Biochemist: The target is a four-helix bundle copper-binding protein from Pseudomonadota, and the binder is an antibody Fv.

Target sequence: MSQSSHSEHATQTCIDACNLCHQICLHTAMTHCIETSGKHVKAKHLRLMINCAEICQTTGNFQLTGSHFLPRLYELCAEICEACAAECDEIGDMNDCAVACQKCADRCRQMLGAQQ

Starting antibody: VH: QVQLQQSDAELVKPGASVKISCKASGYTFTDYSMHWAKQKPEQGLEWIGYINPENGNTKYNEKFKGKATLTADKSSSTAYMQLNSLTSEDSAVYFCKREGISHWGQGTTLTVSS VL: DIQMTQSPASLSVSVGETVTITCRASENIYRLVAWYQQKQGKSPQLLVYAARFLADGVPSRFSGSGSGTQYSLKINSLQSEDFGSYYCQHRIDDPLTFGGGTRLEIK

Folding the sequences together gives this model.
């Protein structure tokens, strides 16, 4: 097994955060927000959670392929995740989703800073 | 429009108990946990704990275990905090606050004096 | 428990000045921090959530920033209605502790 550099560790950490954020956002949107509608559902909130799930999955996949579009994707993913986390915090009772989104945003901004 | 209406100020003797109420309106009461906070002028705000009115589950700041008991009545959309074995250190303004970040009750002043 | 260290404890400033209040968390709170304004005799009112998002109706002269363990609330062009106390609160897990507060007095 070849030894990895610090940037390979950072990349894998970002991939893991993206995958977790994708899973939590999609699961929360499809279970809690849809099924407990009086608690979590406004159209803009649901839309933001779905967009967050989508961008996180895409960012994870582009990291696996080594896409040269990653800098722009990292920036967008971080912005969407930060907005999603803020919405989850404002509504309440969604702390796991809020933390996962902020961790993903942190990792994406870390990756963006390392490439510049 | 979310509103949290707390019970009136209380003046009580040391050693007594008091029960402060927080009546919720403008949202589905059981969808959000109700938090409580204590404020003394020189000590600022302290988080006491919360109750989930759907299932009655509570969590307390360790400092307030044994001092505070949180309950909720679904039928009246009202959360309660009972404070036991009152001392002058319990004199404060107490707030209820809905889970999330923007909805506070108006506060209930508790004065414990001999 | 996560501790929030808020500074300064008090501040006396003139209308029109710019004020910065800071909070330091004892560990990473991932920008899950709220800022509240409290007028004398009133309940706290939300100004900023998730470190940088303004609550509805809050004037744009208020702004929040920070990451990791360091967070700030900034008030540009301070107005006479801005006097009162300010508190940060982390919102990552229980207990949701507050900073010690900052009393802002207008000259």
């Amino acid at each position: 097994m070849s030894q990895s550099s610090h940037s390979e560790h950072a990349t894998q950490t970002c991939i893991d955060a993206c995958n977790l954020c994708h899973q939590i956002c999609l699961h929360t949107a499809m279970t809690h927000c849809i099924e407990t509608s009086g608690k979590h559902v406004k159209a803009k909130h649901l839309r933001l959670m779905i967009n967050c799930a989508e961008i996180c999955q895409t960012t994870g996949n582009f990291q696996l392929t080594g896409s040269h579009f990653l800098p722009r994707l990292y920036e967008l993913c971080a912005e969407i995740c930060e907005a999603c986390a803020a919405e989850c915090d404002e509504i309440g009772d969604m702390n796991d989703c809020a933390v996962a989104c902020q961790k993903c945003a942190d990792r994406c901004r870390q990756m963006l800073g390392a490439q510049q | 429009q979310v509103q949290l209406q707390q019970s009136d100020a209380e003046l009580v003797k040391p050693g007594a108990s008091v029960k402060i109420s927080c009546k919720a309106s403008g949202y589905t009461f059981t969808d959000y946990s109700m938090h409580w906070a204590k404020q003394k002028p020189e000590q600022g705000l302290e988080w006491i704990g919360y109750i989930n009115p759907e299932n009655g589950n509570t969590k307390y700041n360790e400092k307030f275990k044994g001092k505070a008991t949180l309950t909720a009545d679904k039928s009246s959309s009202t959360a309660y905090m009972q404070l036991n074995s009152l001392t002058s250190e319990d004199s404060a303004v107490y707030f209820c606050k809905r889970e999330g970040i923007s909805h506070w009750g108006q506060g209930t002043t508790l004065t414990v004096s001999s | 428990d996560i501790q929030m260290t808020q500074s300064p404890a008090s501040l006396s400033v003139s209308v029109g000045e710019t004020v910065t209040i800071t909070c330091r968390a004892s560990e990473n709170i991932y920008r899950l921090v709220a800022w509240y304004q409290q007028k004398q005799g009133k309940s706290p009112q939300l100004l900023v959530y998730a470190a940088r998002f303004l609550a509805d109706g809050v004037p744009s002269r208020f702004s929040g920033s920070g990451s990791g363990t360091q967070y700030s609330l900034k008030i540009n062009s301070l107005q006479s209605e801005d006097f009162g106390s300010y508190y940060c609160q982390h919102r990552i897990d229980d207990p949701l502790t507050f900073g010690g507060g900052t009393r802002l007095e207008i000259k």

Where do they meet?

Structural biologist: On a helical face and adjoining loop, where target Glu82, Asp89, Glu90, Asp93 and Asp106 surround nonpolar Ala86, Ala98 and Val99. Numbering is sequential along each chain. Every structure and verdict here is a prediction about the interface, untested by experiment.

Biochemist: How do heavy-chain Glu99Leu and Gly100Leu fare with light-chain Arg31His?

Structural biologist: The candidate scores far below the starting design, our incumbent, and cannot be placed reliably. In CDR-H3, Glu99 hydrogen-bonds to target Asp93's backbone, while Arg31 in CDR-L1 forms salt bridges with target Glu82 and Asp106. Leucine and mostly neutral histidine probably cannot replace those bonds.

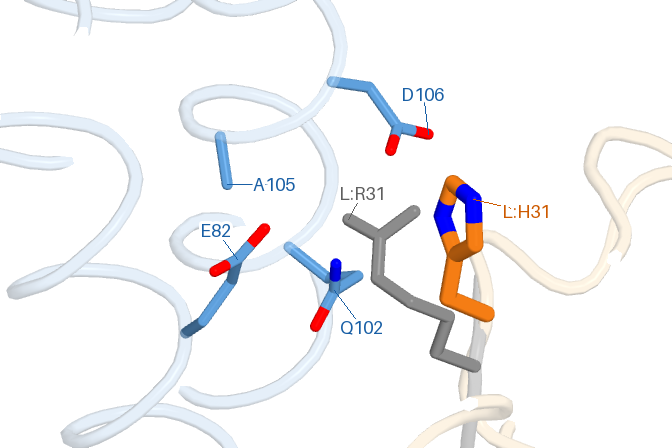
Light-chain Arg31His is shown near target Glu82, Gln102 and Asp106, with the old side chain gray, the new orange and target residues blue. Dashes in these pictures mark polar contacts in a single prediction; the text goes by what most predictions agree on, which may be fewer bonds.

Biochemist: And heavy-chain Tyr32Arg with light-chain Phe53Glu and Arg91Tyr?

Structural biologist: That scores far below the incumbent, with no dependable placement. It removes the aromatic rings against target Ile91 and Ala86, and light-chain Arg91's salt bridge to target Asp89. The new glutamate may also repel target Glu82.

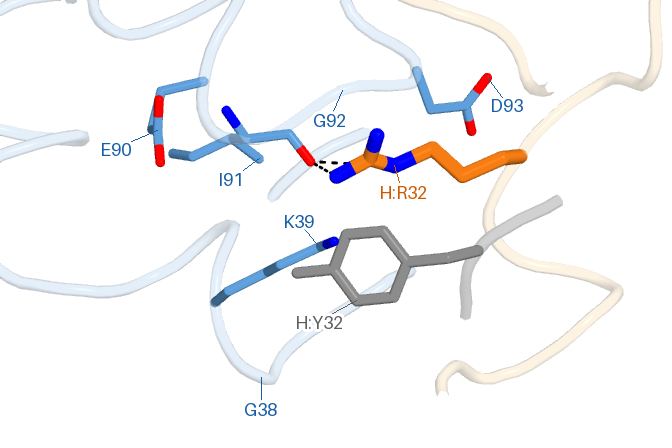
Heavy-chain Tyr32Arg appears with target Lys39 and Ile91.

Biochemist: What about heavy-chain Asp31Val and Gly100Gln with light-chain Arg52Asn?

Structural biologist: It scores far below, and its position is uncertain. Asparagine lacks the charge that pairs light-chain Arg52 with target Glu82. Heavy-chain Gly100 skims target residues 89 to 92, where glutamine may be awkward to accommodate.

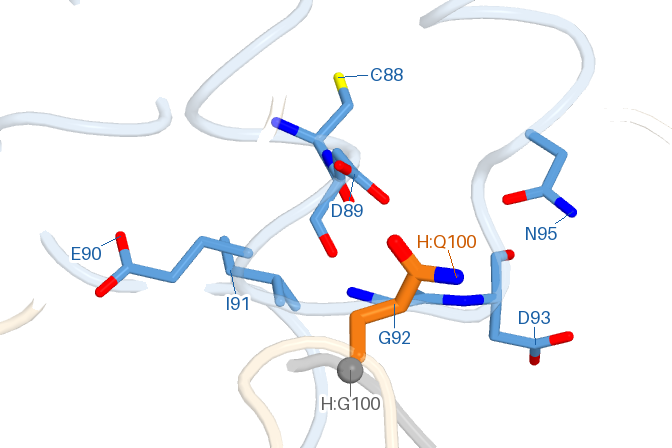
Heavy-chain Gly100Gln is overlaid on the earlier pose beside target Asp89 through Gly92.

Biochemist: Heavy-chain Asp31Glu with light-chain Arg31Gly and Tyr49Asp?

Structural biologist: This scores far below, without a credible pose. Light-chain Arg31's salt bridges go, and framework Tyr49, which lies against target Ala86 and Glu90, becomes an acid. Added negative charge probably suits this acidic face poorly.

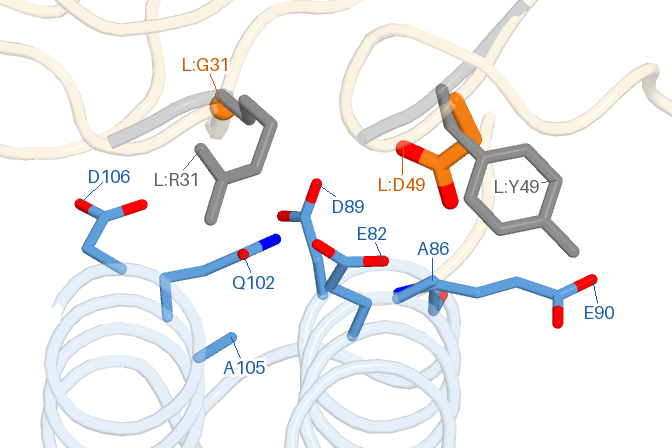
Light-chain Arg31Gly and Tyr49Asp are overlaid on the earlier pose near target Glu82, Glu90 and Asp106.

Biochemist: How about heavy-chain Asp31Pro with light-chain Phe53Arg and Asp93Asn?

Structural biologist: It scores above the incumbent and replaces it. The CDR-H1 proline touches target Thr36, whereas aspartate touched target Lys39. The CDR-L2 arginine keeps phenylalanine's contact with target Ala86 but not Glu82, and light-chain Leu32 loses target Gln102. Light-chain position 93 has no steady contact either way. All three edits make the binder more positive, which may help, but none is isolated.

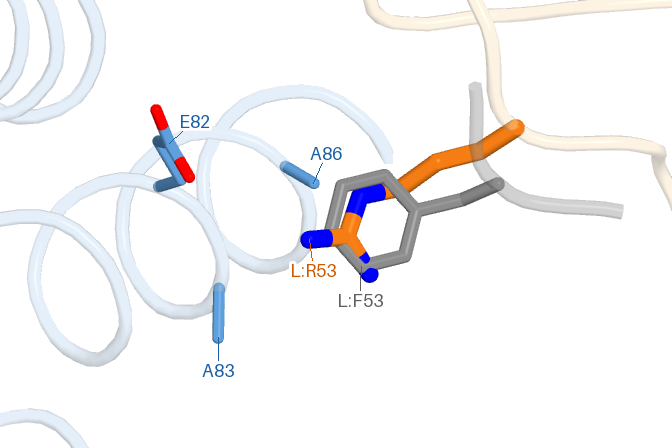
Light-chain Phe53Arg is drawn with target Glu82, Ala83 and Ala86.

Biochemist: From there, heavy-chain Glu99Lys with light-chain Arg31Tyr and Ile92Tyr?

Structural biologist: The candidate scores below the incumbent. Lysine trades the target loop for a salt bridge to Asp89, and light-chain Tyr92 adds hydrogen bonds to target Asn95 and Lys103. But the pose shifts, light-chain position 31 loses its bridge to target Asp106, and heavy-chain Pro31 and Ile101 lose their contacts. The losses seem to outweigh the new bonds.

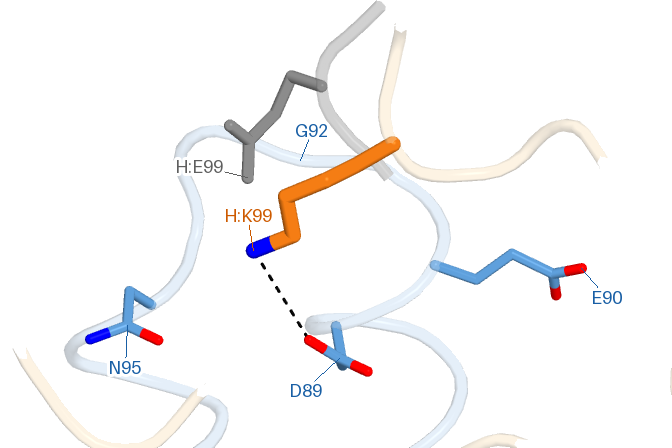
Heavy-chain Glu99Lys appears near target Asp89 and Gly92, with the old binder overlaid on the new pose.

Biochemist: Heavy-chain Pro31Asp and Ser33Asp with light-chain Ile92Gly?

Structural biologist: Together they score far below, with no trustworthy placement. Proline's contact with target Thr36 and isoleucine's with target Val99 are given up. Heavy-chain Ser33 grazes target Asp93, so an aspartate there could be repelled.

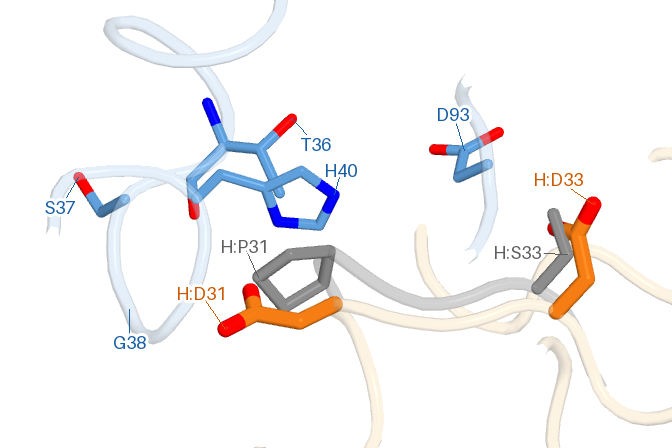
Heavy-chain Pro31Asp and Ser33Asp are shown with target Thr36, His40 and Asp93.

Biochemist: What of heavy-chain Thr28Asp with light-chain Tyr30Arg and Ile92Tyr?

Structural biologist: It scores far below. The arginine keeps tyrosine's contacts with target Gln102 and Lys103 and pairs with Asp106, but approaches the target's positive Arg107. Light-chain position 92 still meets target Val99. Meanwhile heavy-chain position 28 loses its hydrogen bond to target His40, and neighbouring Pro31 leaves target Thr36, suggesting that CDR-H1 loosens.

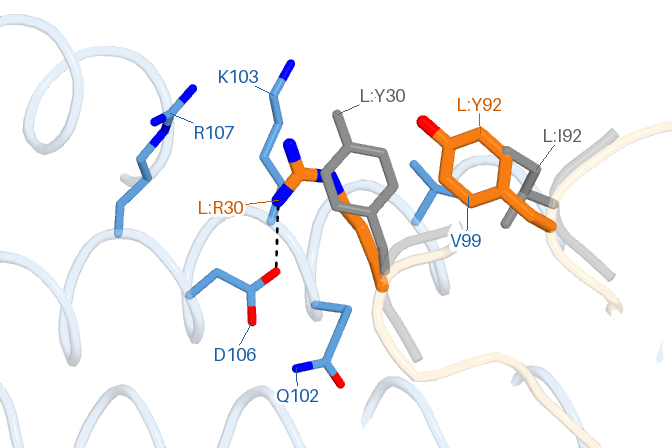
Light-chain Tyr30Arg and Ile92Tyr appear with target Val99, Asp106 and Arg107.

Biochemist: And heavy-chain Thr28Leu and Gly100Arg with light-chain Tyr30Leu?

Structural biologist: That scores far below, leaving the pose unresolved. Leucine cannot reproduce threonine's hydrogen bond to target His40, and may cover target Gln102 and Lys103 less well than tyrosine. Arginine adds bulk beside the target loop.

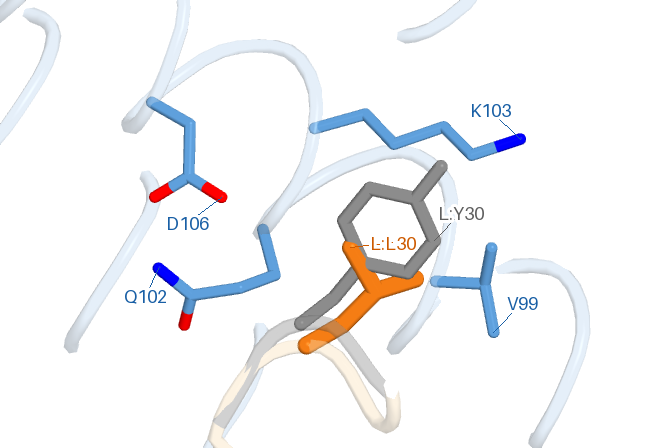
Light-chain Tyr30Leu is drawn beside target Val99, Gln102 and Lys103.

Biochemist: Heavy-chain Thr28Tyr with light-chain Leu32Ser and Ile92Thr?

Structural biologist: This candidate scores far below and has no reliable placement. The leucine and isoleucine together cover target Ala98 and Val99, a nonpolar patch that smaller polar residues probably serve poorly. Threonine's bond to target His40 is also at risk.

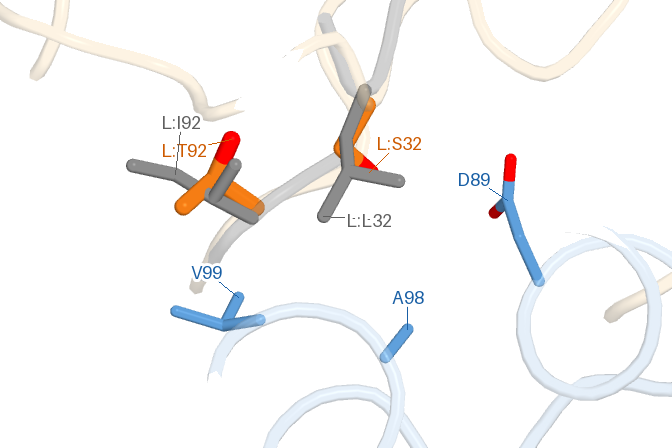
Light-chain Leu32Ser and Ile92Thr are overlaid on the earlier pose near target Asp89, Ala98 and Val99.

Biochemist: What happens with heavy-chain Tyr32Arg and Gly100Ala plus light-chain Tyr30Arg and Leu32Phe?

Structural biologist: They score below the incumbent, in a different pose. The heavy-chain positions, previously marginal, now touch target His32 and Asp93 respectively. Phenylalanine retains target Ala98 and Val99 but swaps Asp89 for Gln102. Light-chain Arg30 bridges to target Glu82 and Asp106 while nearing Arg109, whose like charge may offset that gain.

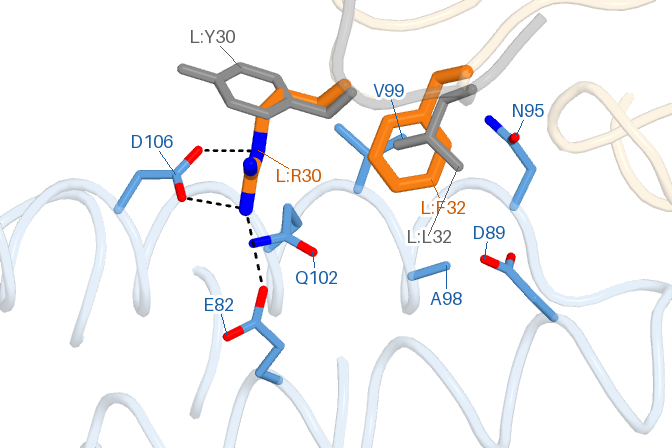
Light-chain Leu32Phe and Tyr30Arg appear near target Glu82, Val99 and Asp106, with the old binder overlaid on the new pose.

Biochemist: Heavy-chain Ile101Leu with light-chain Leu32Gln, Arg53Lys and Arg91Ser?

Structural biologist: It scores far below, with no convincing pose. Heavy-chain Ile101 and light-chain Leu32 and Arg91 all touch target Asp89, the arginine through a salt bridge. Disturbing that cluster seems a likelier cause than the charge-preserving lysine near target Ala86.

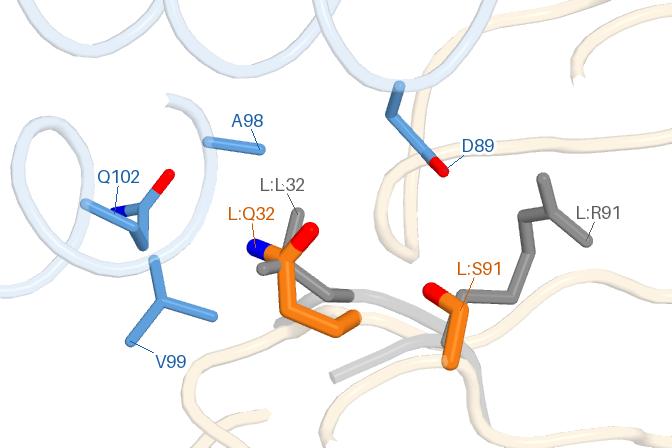
Light-chain Leu32Gln and Arg91Ser are overlaid on the earlier pose beside target Asp89, Ala98 and Val99.

Biochemist: How about heavy-chain Thr28Lys, Pro31Met and Gly100Gln?

Structural biologist: These score far below, and placement is uncertain. Both CDR-H1 partners of target His40 and Thr36 change, while CDR-H3 loses glycine's compactness and flexibility. Any of those could matter.

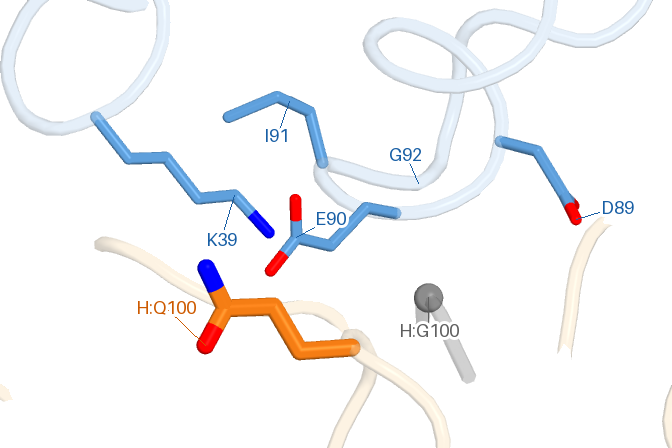
Heavy-chain Gly100Gln is shown with target Lys39 and Asp89 through Gly92.

Biochemist: And heavy-chain Ser33Arg, Gly100Arg and Ile101Tyr with light-chain Ala50Ser?

Structural biologist: That scores below the incumbent. The arginines turn glancing contacts with target Asp93 and Ile91 into packing, tyrosine leaves target Asp89 for Ile91, and serine keeps target Ala86 while hydrogen-bonding to Asp89. However, heavy-chain Glu99 loses target Gly92, and light-chain Asp56 nears target Glu90. These mixed changes don't clearly explain the drop.

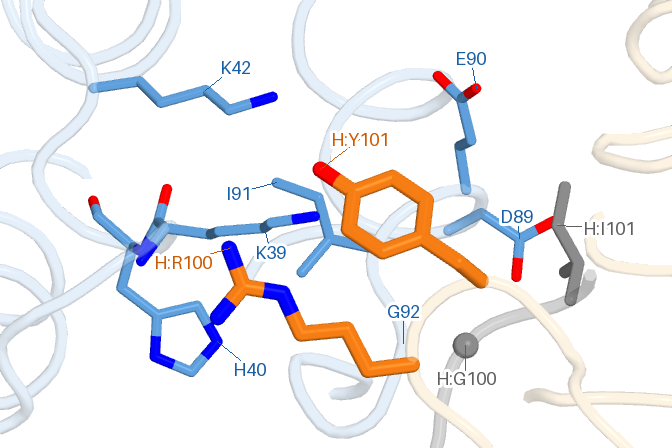
Heavy-chain Gly100Arg and Ile101Tyr are drawn with target Asp89, Glu90 and Ile91.

Biochemist: Heavy-chain Ile101Val with light-chain Ala55Gly and Ile92Val?

Structural biologist: The candidate scores above and becomes the incumbent. Heavy-chain Val101 still rests against target Asp89 and Glu90 and adds a backbone-to-backbone hydrogen bond with the latter, perhaps because a shorter side chain allows closer approach. Light-chain Tyr30 gains target Val99, which light-chain Val92 now only brushes. Light-chain position 55 remains without steady contact, and light-chain Arg31 loses its bridge to target Asp106. No single edit can be credited.

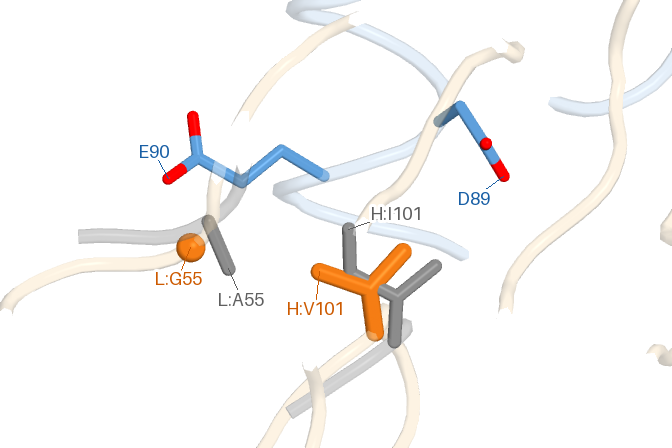
Heavy-chain Ile101Val and light-chain Ala55Gly appear with target Asp89 and Glu90.

Biochemist: What about heavy-chain Tyr32Leu, Ser33Asn and Ser102Ala with light-chain Asp94Ile?

Structural biologist: It scores above the incumbent, so all four carry forward. Two marginal CDR-H1 positions engage: leucine lies against target Lys39, and asparagine, longer than serine, hydrogen-bonds to target Asp93. Light-chain Arg91 and Val92 gain backbone hydrogen bonds to target Asn95, though heavy-chain Arg98 approaches the target's positive Lys39. The other two edited positions have no steady contact before or after, but removing an acid may help.

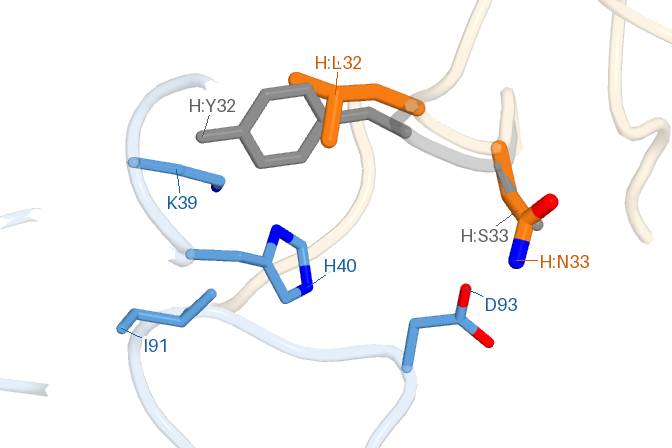
Heavy-chain Tyr32Leu and Ser33Asn are shown with target Lys39, His40, Ile91 and Asp93.

Biochemist: And heavy-chain Glu99Arg with light-chain Leu32Ser and Val92Phe?

Structural biologist: That scores far below, in another pose. Arginine abandons the target loop for Asp106, serine leaves target Ala98 and Val99 for Arg109, and phenylalanine moves from target Asn95 to Arg109 through Ala114. The new contacts apparently don't compensate.

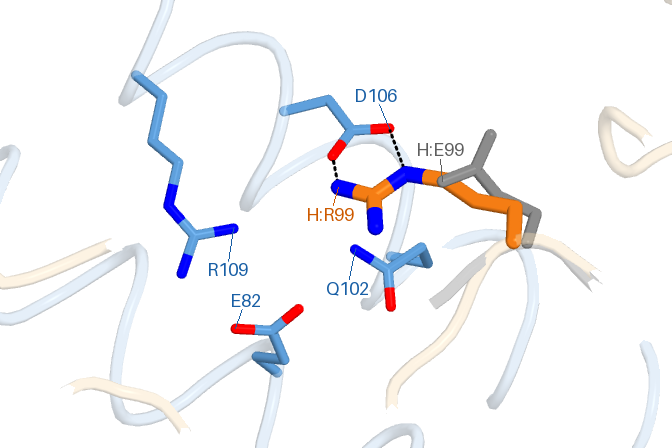
Heavy-chain Glu99Arg appears near target Asp106 and Arg109, with the old binder overlaid on the new pose.

Biochemist: Which design is best overall?

Structural biologist: The incumbent, which scores far above the start and has a confidently predicted interface. It carries heavy-chain Asp31Pro, Tyr32Leu, Ser33Asn, Ile101Val and Ser102Ala, with light-chain Phe53Arg, Ala55Gly, Ile92Val, Asp93Asn and Asp94Ile.

Final antibody: VH: QVQLQQSDAELVKPGASVKISCKASGYTFTPLNMHWAKQKPEQGLEWIGYINPENGNTKYNEKFKGKATLTADKSSSTAYMQLNSLTSEDSAVYFCKREGVAHWGQGTTLTVSS VL: DIQMTQSPASLSVSVGETVTITCRASENIYRLVAWYQQKQGKSPQLLVYAARRLGDGVPSRFSGSGSGTQYSLKINSLQSEDFGSYYCQHRVNIPLTFGGGTRLEIK

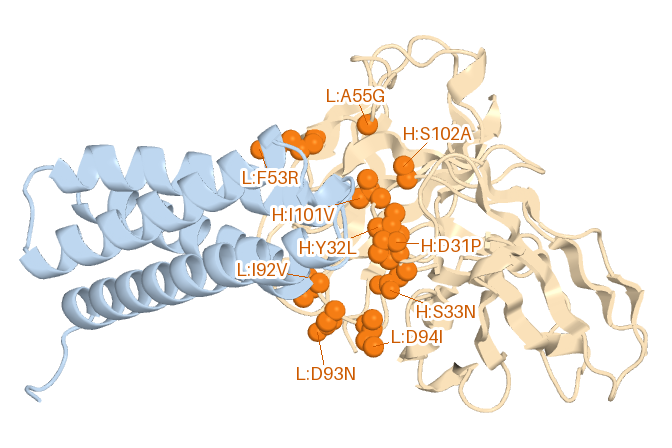
The whole final complex shows the target in pale blue, the binder in pale orange and side chains changed from the start as orange spheres.

Biochemist: So what does this target want from a binder?

Structural biologist: The predictions favor light-chain arginines at 31, 52 and 91 facing target Glu82 and Asp89, with light-chain Tyr30, Leu32 and Tyr49 covering target Val99, Ala98 and Ala86. On the heavy-chain side, they favor nonpolar Pro31 and Leu32 against target Thr36 and Lys39, hydrogen-bonding Asn33 and Glu99 at target Asp93, and compact Gly100 and Val101 beside target Glu90.

They disfavor adding acids opposite the target's, making light-chain Leu32 polar, enlarging heavy-chain Gly100, and gaining salt bridges at the expense of established contacts. Because the edits come in groups, each preference remains an inference.